# Mutating an antibody Fv against a putative tail protein

The target is a putative tail protein from a viral metagenome.

Target sequence: MPQAGIEVPDIGARVYHSASQVIPHIATTTLAFNSERWDTDTIHDLVINNSRLTCKTAGKYLISASVEWAPNAVGYRQLVLFLNGGINIAMVNPNANAIATTRITISTVYNLAINDYVEVLAYQTSGGNLNINPAGNWTPEFMIQRIG

Starting Fv, numbered sequentially along each chain: VH: DVQLQESGPSLVKPSQTLSLTCSVTGDSVTRNDWSWIRKFPGNRLEYMGYVKKNGSPEYNPSLKSRISITRDTSKNQYYLDLNSVTTEDTATYYCANGLLAYWGQGTLVTVSA VL: DIVLTQSPATLSVTPGNSVSLSCRASQSVDSNLHWYQQKSHESPRLLIKYATSLQSGIPSRFSGSGSGTDFTLSINSVETEDFGMYFCQQNKEGPVTFGGGTKLEIK

Co-folded model of the target and the binder:
């Protein structure tokens, strides 16, 4: 939190995907993000590696994603915040919602060095292909904000 | 809506530099990434590179020693320079946005003595 | 570089019939695979983005499927305006690459 009279740099990004993405049954899939709501530190690249939010200013970051799955009541849904293509830094895997669509938010705070990057992995056990469809301002969304 | 238009010479001699301009309307060159693509005779497409929102370029490694992509924010334009051209650089050159959803009409550049 | 292999190289079809065009990637591109149409003397036109999502303004007879390494563009009930070249393109990893194309022609 800034002190009175001190400017704190706004360092962060919020990205989303404007197209449906198919998640195959029991196949871990990296979510793509083709659009930016904001990016104050060149954290995201639209052209190459658009699944990544890449740290350019070292520090502690709030990292979050919000995903709605297409309607399906079978099995479970998993999201992972995935560091540098190798390390899980947060994970959530509720069962599918039997009555409504399944909606998941995942968050963590993590210390990132310059060039560390985070992605969102999706995994599901519905028995067939299952989409993540774009909607509103809540799905799919992926964001990072430096907090210290 | 976003529109892109290529301009520049249609004929360049071997060993010279090919220089093209893309004029952008309906968007700012600082709000998006902007690409150059070329199509050779025989329908082969090659992605050449792009300039990012922050002005930094990225190039196809096959061209890295010869290519430069720059921009002029005051004119809302970005540019392709390809050095030391040969007849094998004869192609139709396109500018496009970073997502390759909006393309210019293309300009044929022939490299010939 | 990720190589995209399109097949067949040429596909002849009678208008009104349906077709499928194949694109295979040399390694997984997840869903970062896009389809373009290019008619003679025109710029490429984006048809399908991210494997399955129809671009705004494109007729619903076009559809895309696949993920990972195997992708298909389908045209239901081909119309005479659909003849031309079709390219797939990936942007999962740099450099961006295109397939060699499939020519769709009248039978």
């Amino acid at each position: 939190m800034p002190q009175a009279g001190i400017e704190v740099p706004d360092i962060g990004a919020r990205v989303y995907h404007s197209a449906s993405q198919v998640i195959p049954h029991i196949a871990t899939t990296t979510l793509a993000f083709n659009s930016e709501r904001w990016d104050t530190d060149t954290i995201h690249d639209l052209v190459i590696n658009n699944s990544r939010l890449t740290c350019k200013t070292a520090g502690k970051y709030l990292i979050s994603a919000s995903v709605e799955w297409a309607p399906n009541a079978v099995g479970y849904r998993q999201l992972v915040l995935f560091l540098n293509g190798g390390i899980n830094i947060a994970m959530v895997n509720p069962n599918a919602n039997a009555i409504a669509t399944t909606r998941i938010t995942i968050s963590t705070v993590y210390n990132l060095a310059i060039n560390d990057y985070v992605e969102v992995l999706a995994y599901q056990t519905s028995g067939g292909n299952l989409n993540i469809n774009p909607a509103g301002n809540w799905t799919p969304e992926f964001m990072i904000q430096r907090i210290g | 809506d976003v529109q892109l238009q290529e301009s520049g010479p249609s004929l360049v001699k071997p060993s010279q530099t090919l220089s093209l301009t893309c004029s952008v309307t309906g968007d700012s060159v600082t709000r998006n990434d902007w690409s150059w693509i070329r199509k050779f005779p025989g329908n082969r497409l090659e992605y050449m590179g792009y300039v990012k929102k922050n002005g930094s370029p990225e190039y196809n490694p096959s061209l890295k020693s010869r290519i430069s992509i720059t921009r002029d924010t005051s004119k809302n334009q970005y540019y392709l320079d390809l050095n030391s051209v040969t007849t094998e650089d004869t192609a139709t050159y396109y500018c496009a946005n970073g997502l390759l959803a909006y393309w210019g009409q293309g300009t044929l550049v022939t490299v010939s003595a | 570089d990720i190589v995209l292999t399109q097949s067949p190289a040429t596909l002849s079809v009678t208008p009104g019939n349906s077709v499928s065009l194949s694109c295979r990637a040399s390694q997984s591109v997840d869903s970062n695979l896009h389809w373009y149409q290019q008619k003679s003397h025109e710029s490429p036109r984006l048809l399908i983005k991210y494997a399955t999502s129809l671009q705004s303004g494109i007729p619903s007879r076009f559809s895309g499927s696949g993920s990972g390494t195997d992708f298909t563009l389908s045209i239901n009930s081909v119309e005479t305006e659909d003849f031309g070249m079709y390219f797939c393109q990936q942007n999962k990893e740099g450099p961006v690459t295109f397939g060699g194309g499939t020519k769709l022609e009248i039978k």

Nothing here is measured in the lab: every structure and every outcome is a computed prediction.

## Trial 1: VH L99Y + VL N91K

The complex with the VH L99Y + VL N91K variant is predicted to be less tight than the starting one. In CDR-H3, the tyrosine keeps the leucine's contact with target L46 and also reaches target N34, hydrogen bonding to its backbone. In CDR-L3, however, VL N91 gives up a hydrogen bond to the backbone of target V47, and the lysine only grazes that loop. The loss may outweigh the gain, though either mutation could be at fault. Neither is kept.

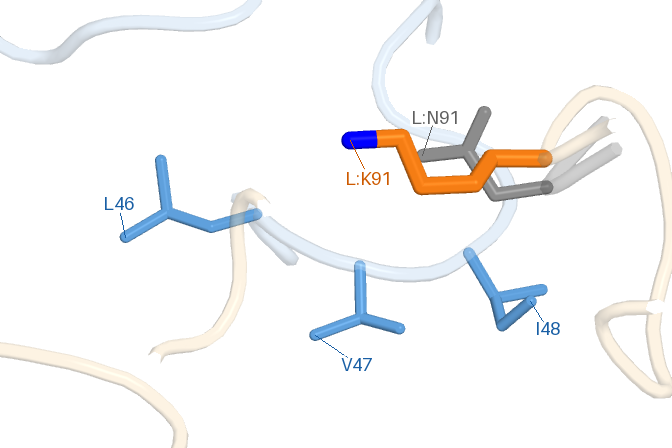
VL N91K beside target L46, V47 and I48, with the old side chain gray, the new one orange and the target residues blue. These views use one predicted model apiece and draw its polar contacts as dashes; a bond that most other predictions lack is treated as absent in the text.

## Trial 2: VH K53R + VL G94P

In silico, VH K53R + VL G94P should lower affinity sharply. VH K53, in CDR-H2, forms a salt bridge with target E36, while VL G94, in CDR-L3, just brushes target I48. The variant cannot be placed reliably on the target, so there are no new contacts to read. Arginine keeps the charge but changes its geometry, and proline restricts a backbone that glycine leaves free; either might disturb the fit. The starting design stays.

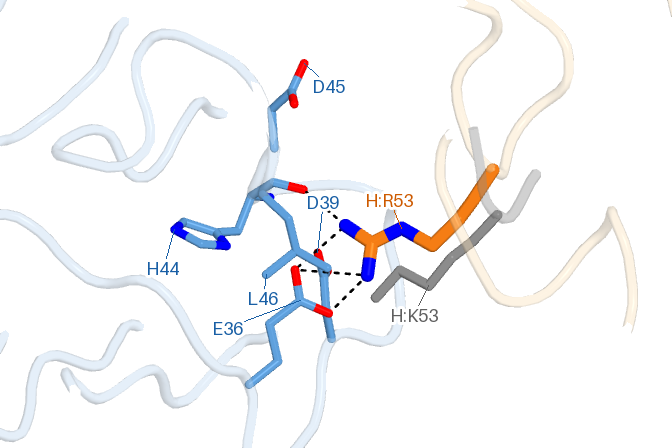
VH K53R with target E36, D39 and D45.

## Trial 3: VH R31K + VH L99I

Following VH R31K + VH L99I, the Fv is expected to bind more tightly than the starting design. The contacts do not explain why. Neither arginine nor lysine at VH 31, in CDR-H1, engages the target consistently, and isoleucine at VH 99 touches target L46 less than leucine does. Both mutations are carried forward.

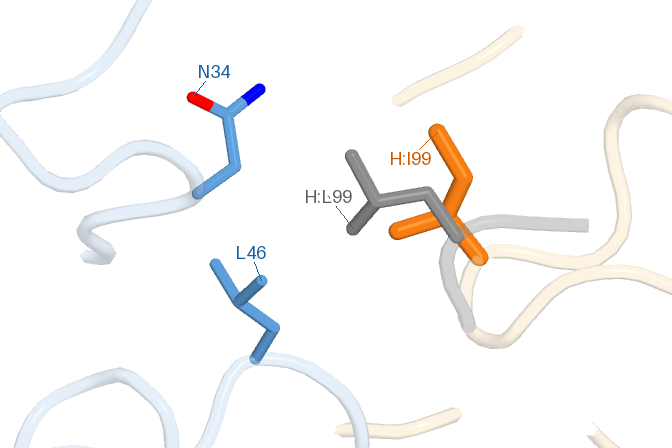
VH L99I with target N34 and L46.

## Trial 4: VL D30G + VL N32R

With VL D30G + VL N32R, the modelled Fv holds the target far less firmly than the best design so far. Both sites are in CDR-L1, where D30 rests against target T29 and N32 lies at the fringe of target A32 and N50. No dependable binding arrangement emerges for the variant. Glycine may loosen the loop, or arginine may be too long for the space, and the pair is dropped.

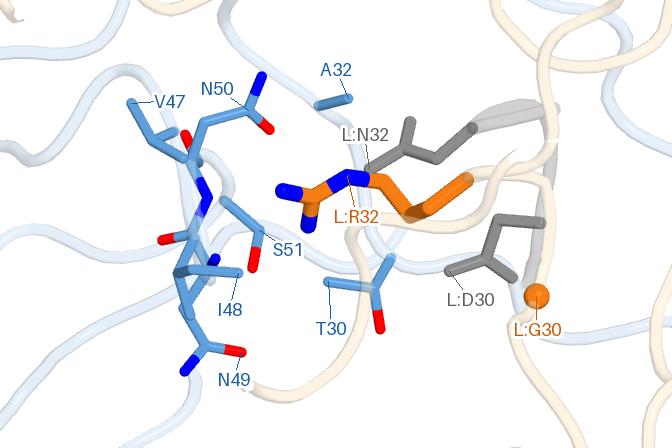
VL D30G + VL N32R near target T30, A32, N49 and N50.

## Trial 5: VL N32Q

The complex with the VL N32Q variant is predicted to be about as tight as that of the best design so far. Glutamine's extra methylene lets it lie against target A32 and hydrogen bond to target N50, and VH N54 gains a hydrogen bond to target T42. These bring no clear benefit, perhaps because the polar groups merely trade partners in water for partners in protein. The mutation is not adopted here.

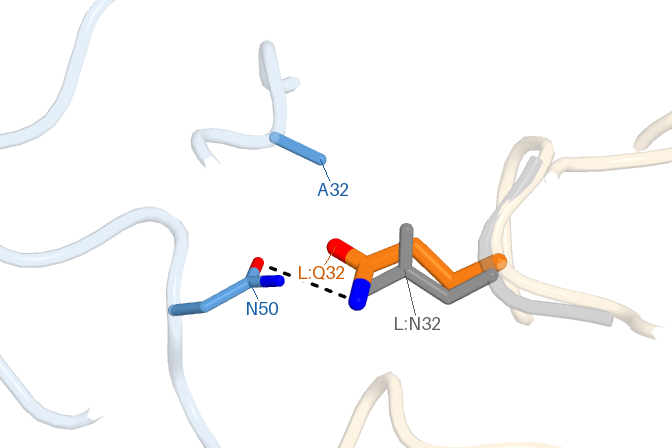
VL N32Q with target A32 and N50.

## Trial 6: VH Y50W + VL S31Y

By computation, VH Y50W + VL S31Y should greatly reduce affinity. VH Y50, in CDR-H2, hydrogen bonds to target D45 and lays its ring against target D45 and V47; VL S31, in CDR-L1, hardly reaches target Q21. The variant's position on the target is too uncertain to interpret. Tryptophan lacks the hydroxyl and needs more room, which is a plausible cause, but the added bulk at VL 31 could also interfere. Both are discarded.

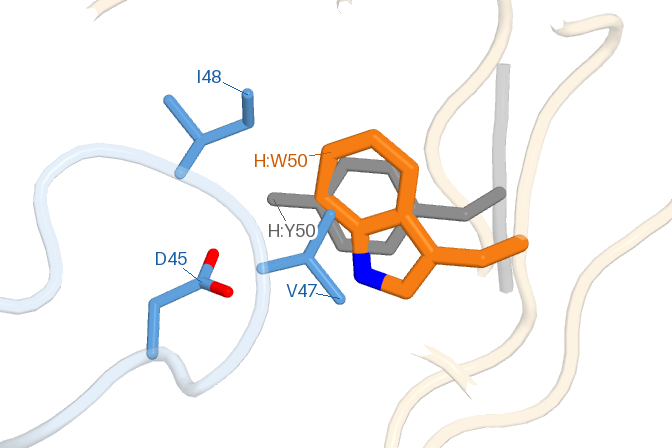
VH Y50W with target D45, V47 and I48.

## Trial 7: VH D33Y

Following VH D33Y, the Fv is predicted to bind more tightly. The CDR-H1 aspartate touches target V47 but puts its negative charge close to target D45. Tyrosine lies along target D45, L46 and V47, and hydrogen bonds to target E36 and to the backbone of target H44 and L46. This single mutation probably helps both by removing repulsion and by covering the loop with a ring whose tip finds polar partners. It joins the best design so far.

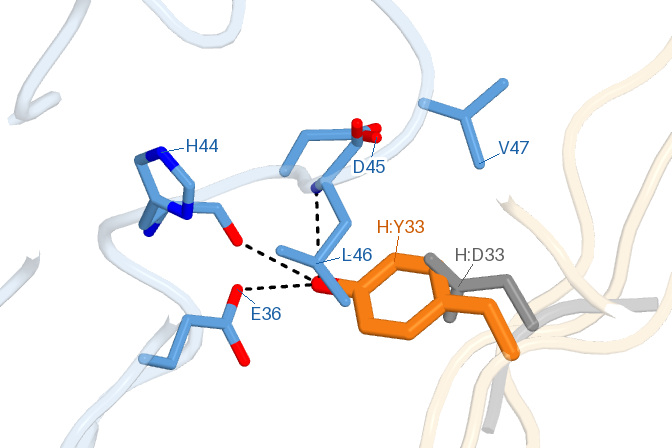
VH D33Y with target E36 and H44 through V47.

## Trial 8: VL K49N + VL Y50V + VL T52M

With VL K49N + VL Y50V + VL T52M, the Fv is modelled as holding the target more firmly. At framework position VL 49, a lysine with no stable partner becomes an asparagine that hydrogen bonds to target H17. In CDR-L2, Y50 gives up its spread across target H17, A19, A32 and N34 and its hydrogen bond to target N50, and the smaller valine meets target Q21. VL T52 only skims target S20 and V22, whereas methionine settles on the nonpolar target V22 and P24.

The Fv seems to shift as a whole. VH Y33 and K53 gain contact with target E36, and VH I99 with target N34, while VH Y47 leaves target V47 and VL K92 loses a backbone hydrogen bond to target N49. All three mutations are kept, though this trial cannot apportion the credit.

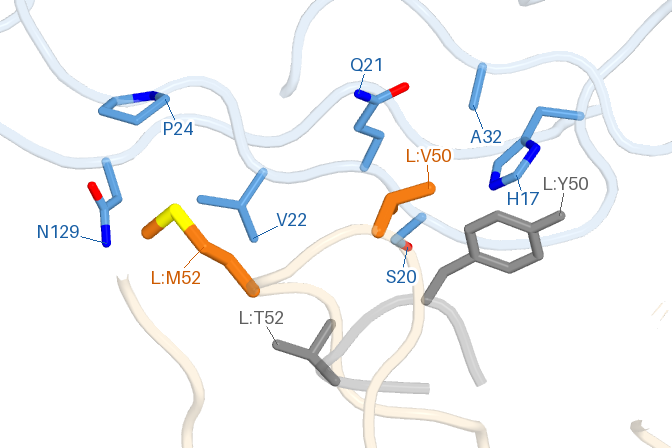
VL Y50V + VL T52M with target H17, Q21, V22, P24 and A32.

## Trial 9: VH Y50I

The complex with the VH Y50I variant is computed to be less tight than that of the best design so far. Isoleucine loses the hydrogen bond and packing with target D45 and scarcely reaches target V47. VH Y33 also comes away from target D45, and the like-charged VH E58 ends up near that aspartate. The site appears to need the reach and hydroxyl of tyrosine, which stays.

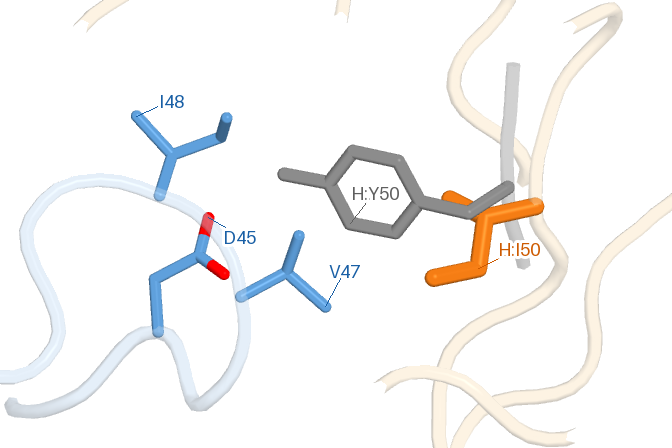
VH Y50I with target D45, V47 and I48.

## Trial 10: VL N32Q + VL S53G

In silico, VL N32Q + VL S53G should raise affinity. Glutamine again turns a marginal contact with target N50 into a hydrogen bond. In CDR-L2, glycine gives up the serine's hydrogen bonds to the backbone of target S20 and V22, while VL N49 gains one to the backbone of target S20. A smaller, more flexible residue may let this region seat better. N32Q alone makes little difference in trial 5, but its surroundings have since changed, so glycine cannot take sole credit. Both are carried forward.

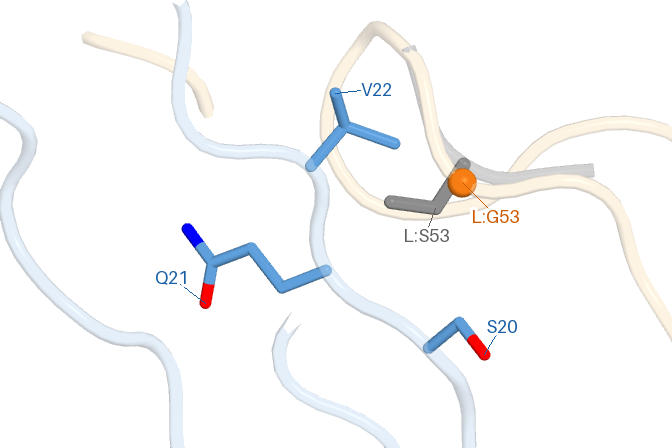
VL S53G with target S20, Q21 and V22.

## Trial 11: VL M52T

Following the reversion VL M52T, the Fv is expected to bind less tightly. Threonine still touches target V22 and even hydrogen bonds to its backbone, but no longer reaches target P24. Nonpolar coverage of this patch seems to be worth more than the added hydrogen bond, and methionine is retained.

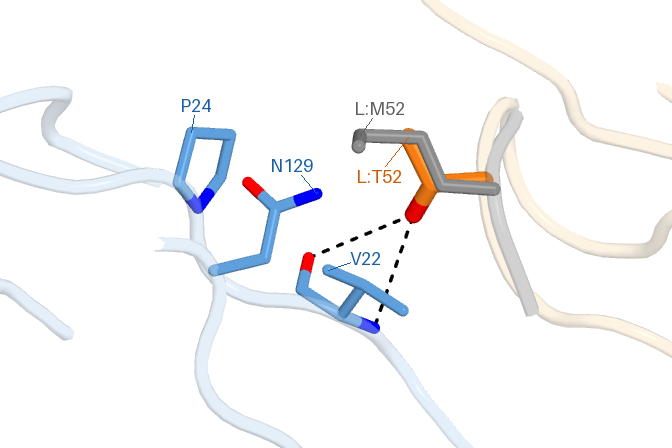
VL M52T with target V22, P24 and N129.

## Trial 12: VL N49K + VL G94N

With VL N49K + VL G94N, the predicted hold on the target is much weaker. Lysine at VL 49 loses the hydrogen bonds to target H17 and the S20 backbone and finds no lasting replacement. Asparagine at VL 94 makes fuller contact with target I48, but VL V50 leaves target Q21 and VL K92 loses its hydrogen bond to target N49. The lost bonds probably matter, although replacing the CDR-L3 glycine may carry its own cost. Neither mutation is kept.

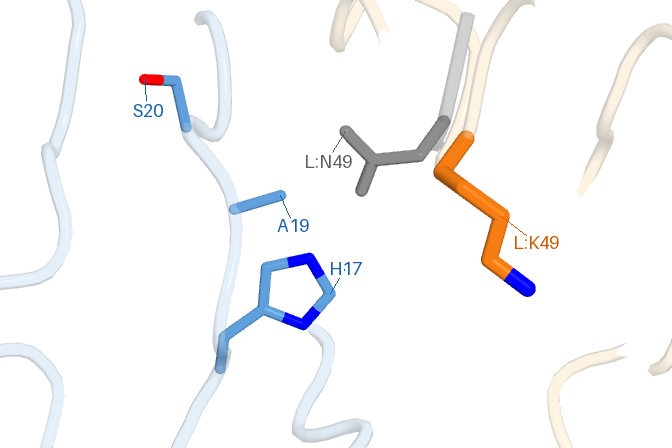
VL N49K with target H17, A19 and S20.

## Trial 13: VL N49K + VL E93D

The complex with the VL N49K + VL E93D variant is predicted to be less tight than that of the best design so far. The lysine now leans on target A19 but forfeits the same hydrogen bonds, and VL 93, in CDR-L3, stays peripheral with either acid. VL K92 trades target N49 for a salt bridge with target E119, which also lies near the like-charged VL D30. VL V96 gains contact with target I48, and VH K53 loses its bond to the backbone of target E36. Two setbacks sharing N49K suggest that asparagine suits this site, without isolating it. The pair is dropped.

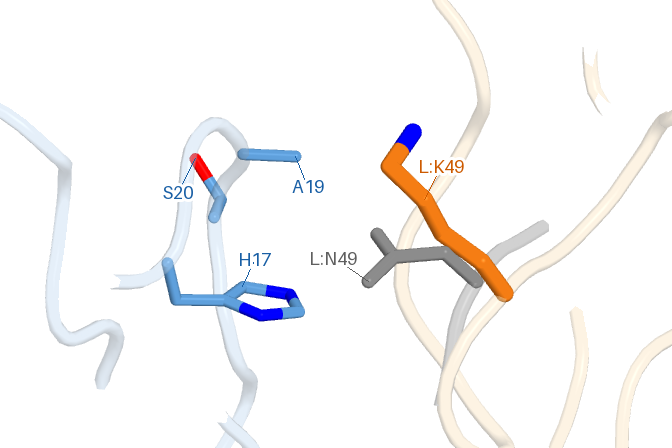
VL N49K beside target H17, A19 and S20.

## Trial 14: VH N54D + VL K92L

By computation, VH N54D + VL K92L should leave affinity about unchanged. VH N54, in CDR-H2, only grazes target T42, and aspartate has no regular partner. In CDR-L3, leucine loses the lysine's hydrogen bond and close contact with target N49, but also removes a positive charge near target R52. These effects may cancel, or both positions may matter little. The best design so far stands.

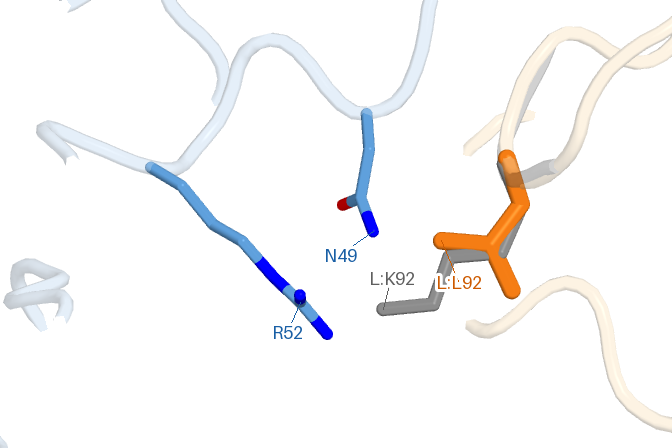
VL K92L with target N49 and R52.

## Trial 15: VL Q32H + VL M52S + VL G53T

Following VL Q32H + VL M52S + VL G53T, the Fv is predicted to bind less tightly. Histidine touches target S51 instead of hydrogen bonding to target N50, and serine keeps target V22 but loses P24. Threonine hydrogen bonds to the backbone of target S20 and V22, while VL N49 loses its bond to target S20 and VL K92 its bond to target N49. The shortened VL 52 echoes trial 11, but any of the three could contribute. None is kept.

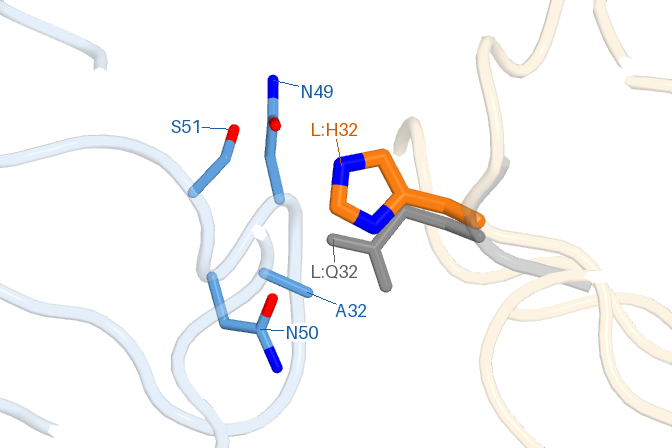
VL Q32H with target A32, N49, N50 and S51.

## The final design

The overall best design comes from trial 10 and carries VH R31K + D33Y + L99I and VL N32Q + K49N + Y50V + T52M + S53G. It is predicted to bind far better than the starting Fv, and its interface is modelled with confidence.

Final sequence: VH: DVQLQESGPSLVKPSQTLSLTCSVTGDSVTKNYWSWIRKFPGNRLEYMGYVKKNGSPEYNPSLKSRISITRDTSKNQYYLDLNSVTTEDTATYYCANGILAYWGQGTLVTVSA VL: DIVLTQSPATLSVTPGNSVSLSCRASQSVDSQLHWYQQKSHESPRLLINVAMGLQSGIPSRFSGSGSGTDFTLSINSVETEDFGMYFCQQNKEGPVTFGGGTKLEIK

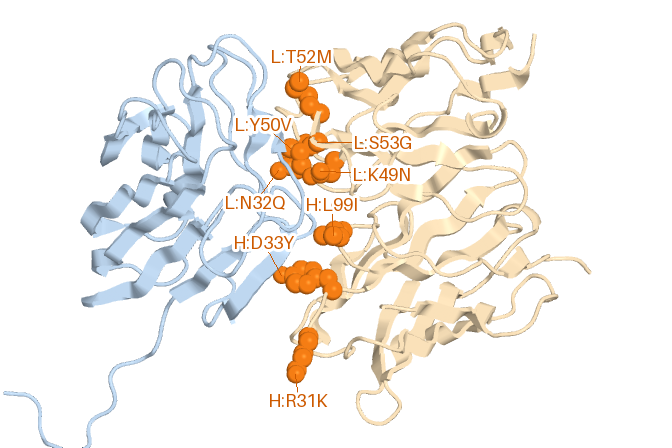
The whole final complex, with the target pale blue, the Fv pale orange and the side chains that differ from the start as orange spheres.

## What this target wants from a binder

On the VH side, the predictions favor tyrosines at 33 and 50, with their rings against the target loop around D45 to V47 and hydrogen bonds to target E36 and D45. Lysines at VH 52 and 53 form salt bridges with target D45 and E36 respectively, and VH I99 rests on target N34.

On the VL side, they favor a long nonpolar side chain at 52 spanning target V22 and P24. With less direct support, they also favor asparagine at VL 49 for target H17 and S20, valine at VL 50 and glycine at VL 53 alongside it, glutamine at VL 32 for target N50, and asparagine at VL 91 for the backbone of target V47.

They argue against an acid at VH 33 beside target D45, replacing VH Y50, shortening VL M52 and, probably, restoring lysine at VL 49. Pairs containing VL G94P or VL N32R fare especially poorly, though the blame is unresolved. An extra hydrogen bond alone is a poor guide to predicted affinity, particularly when it costs nonpolar contact.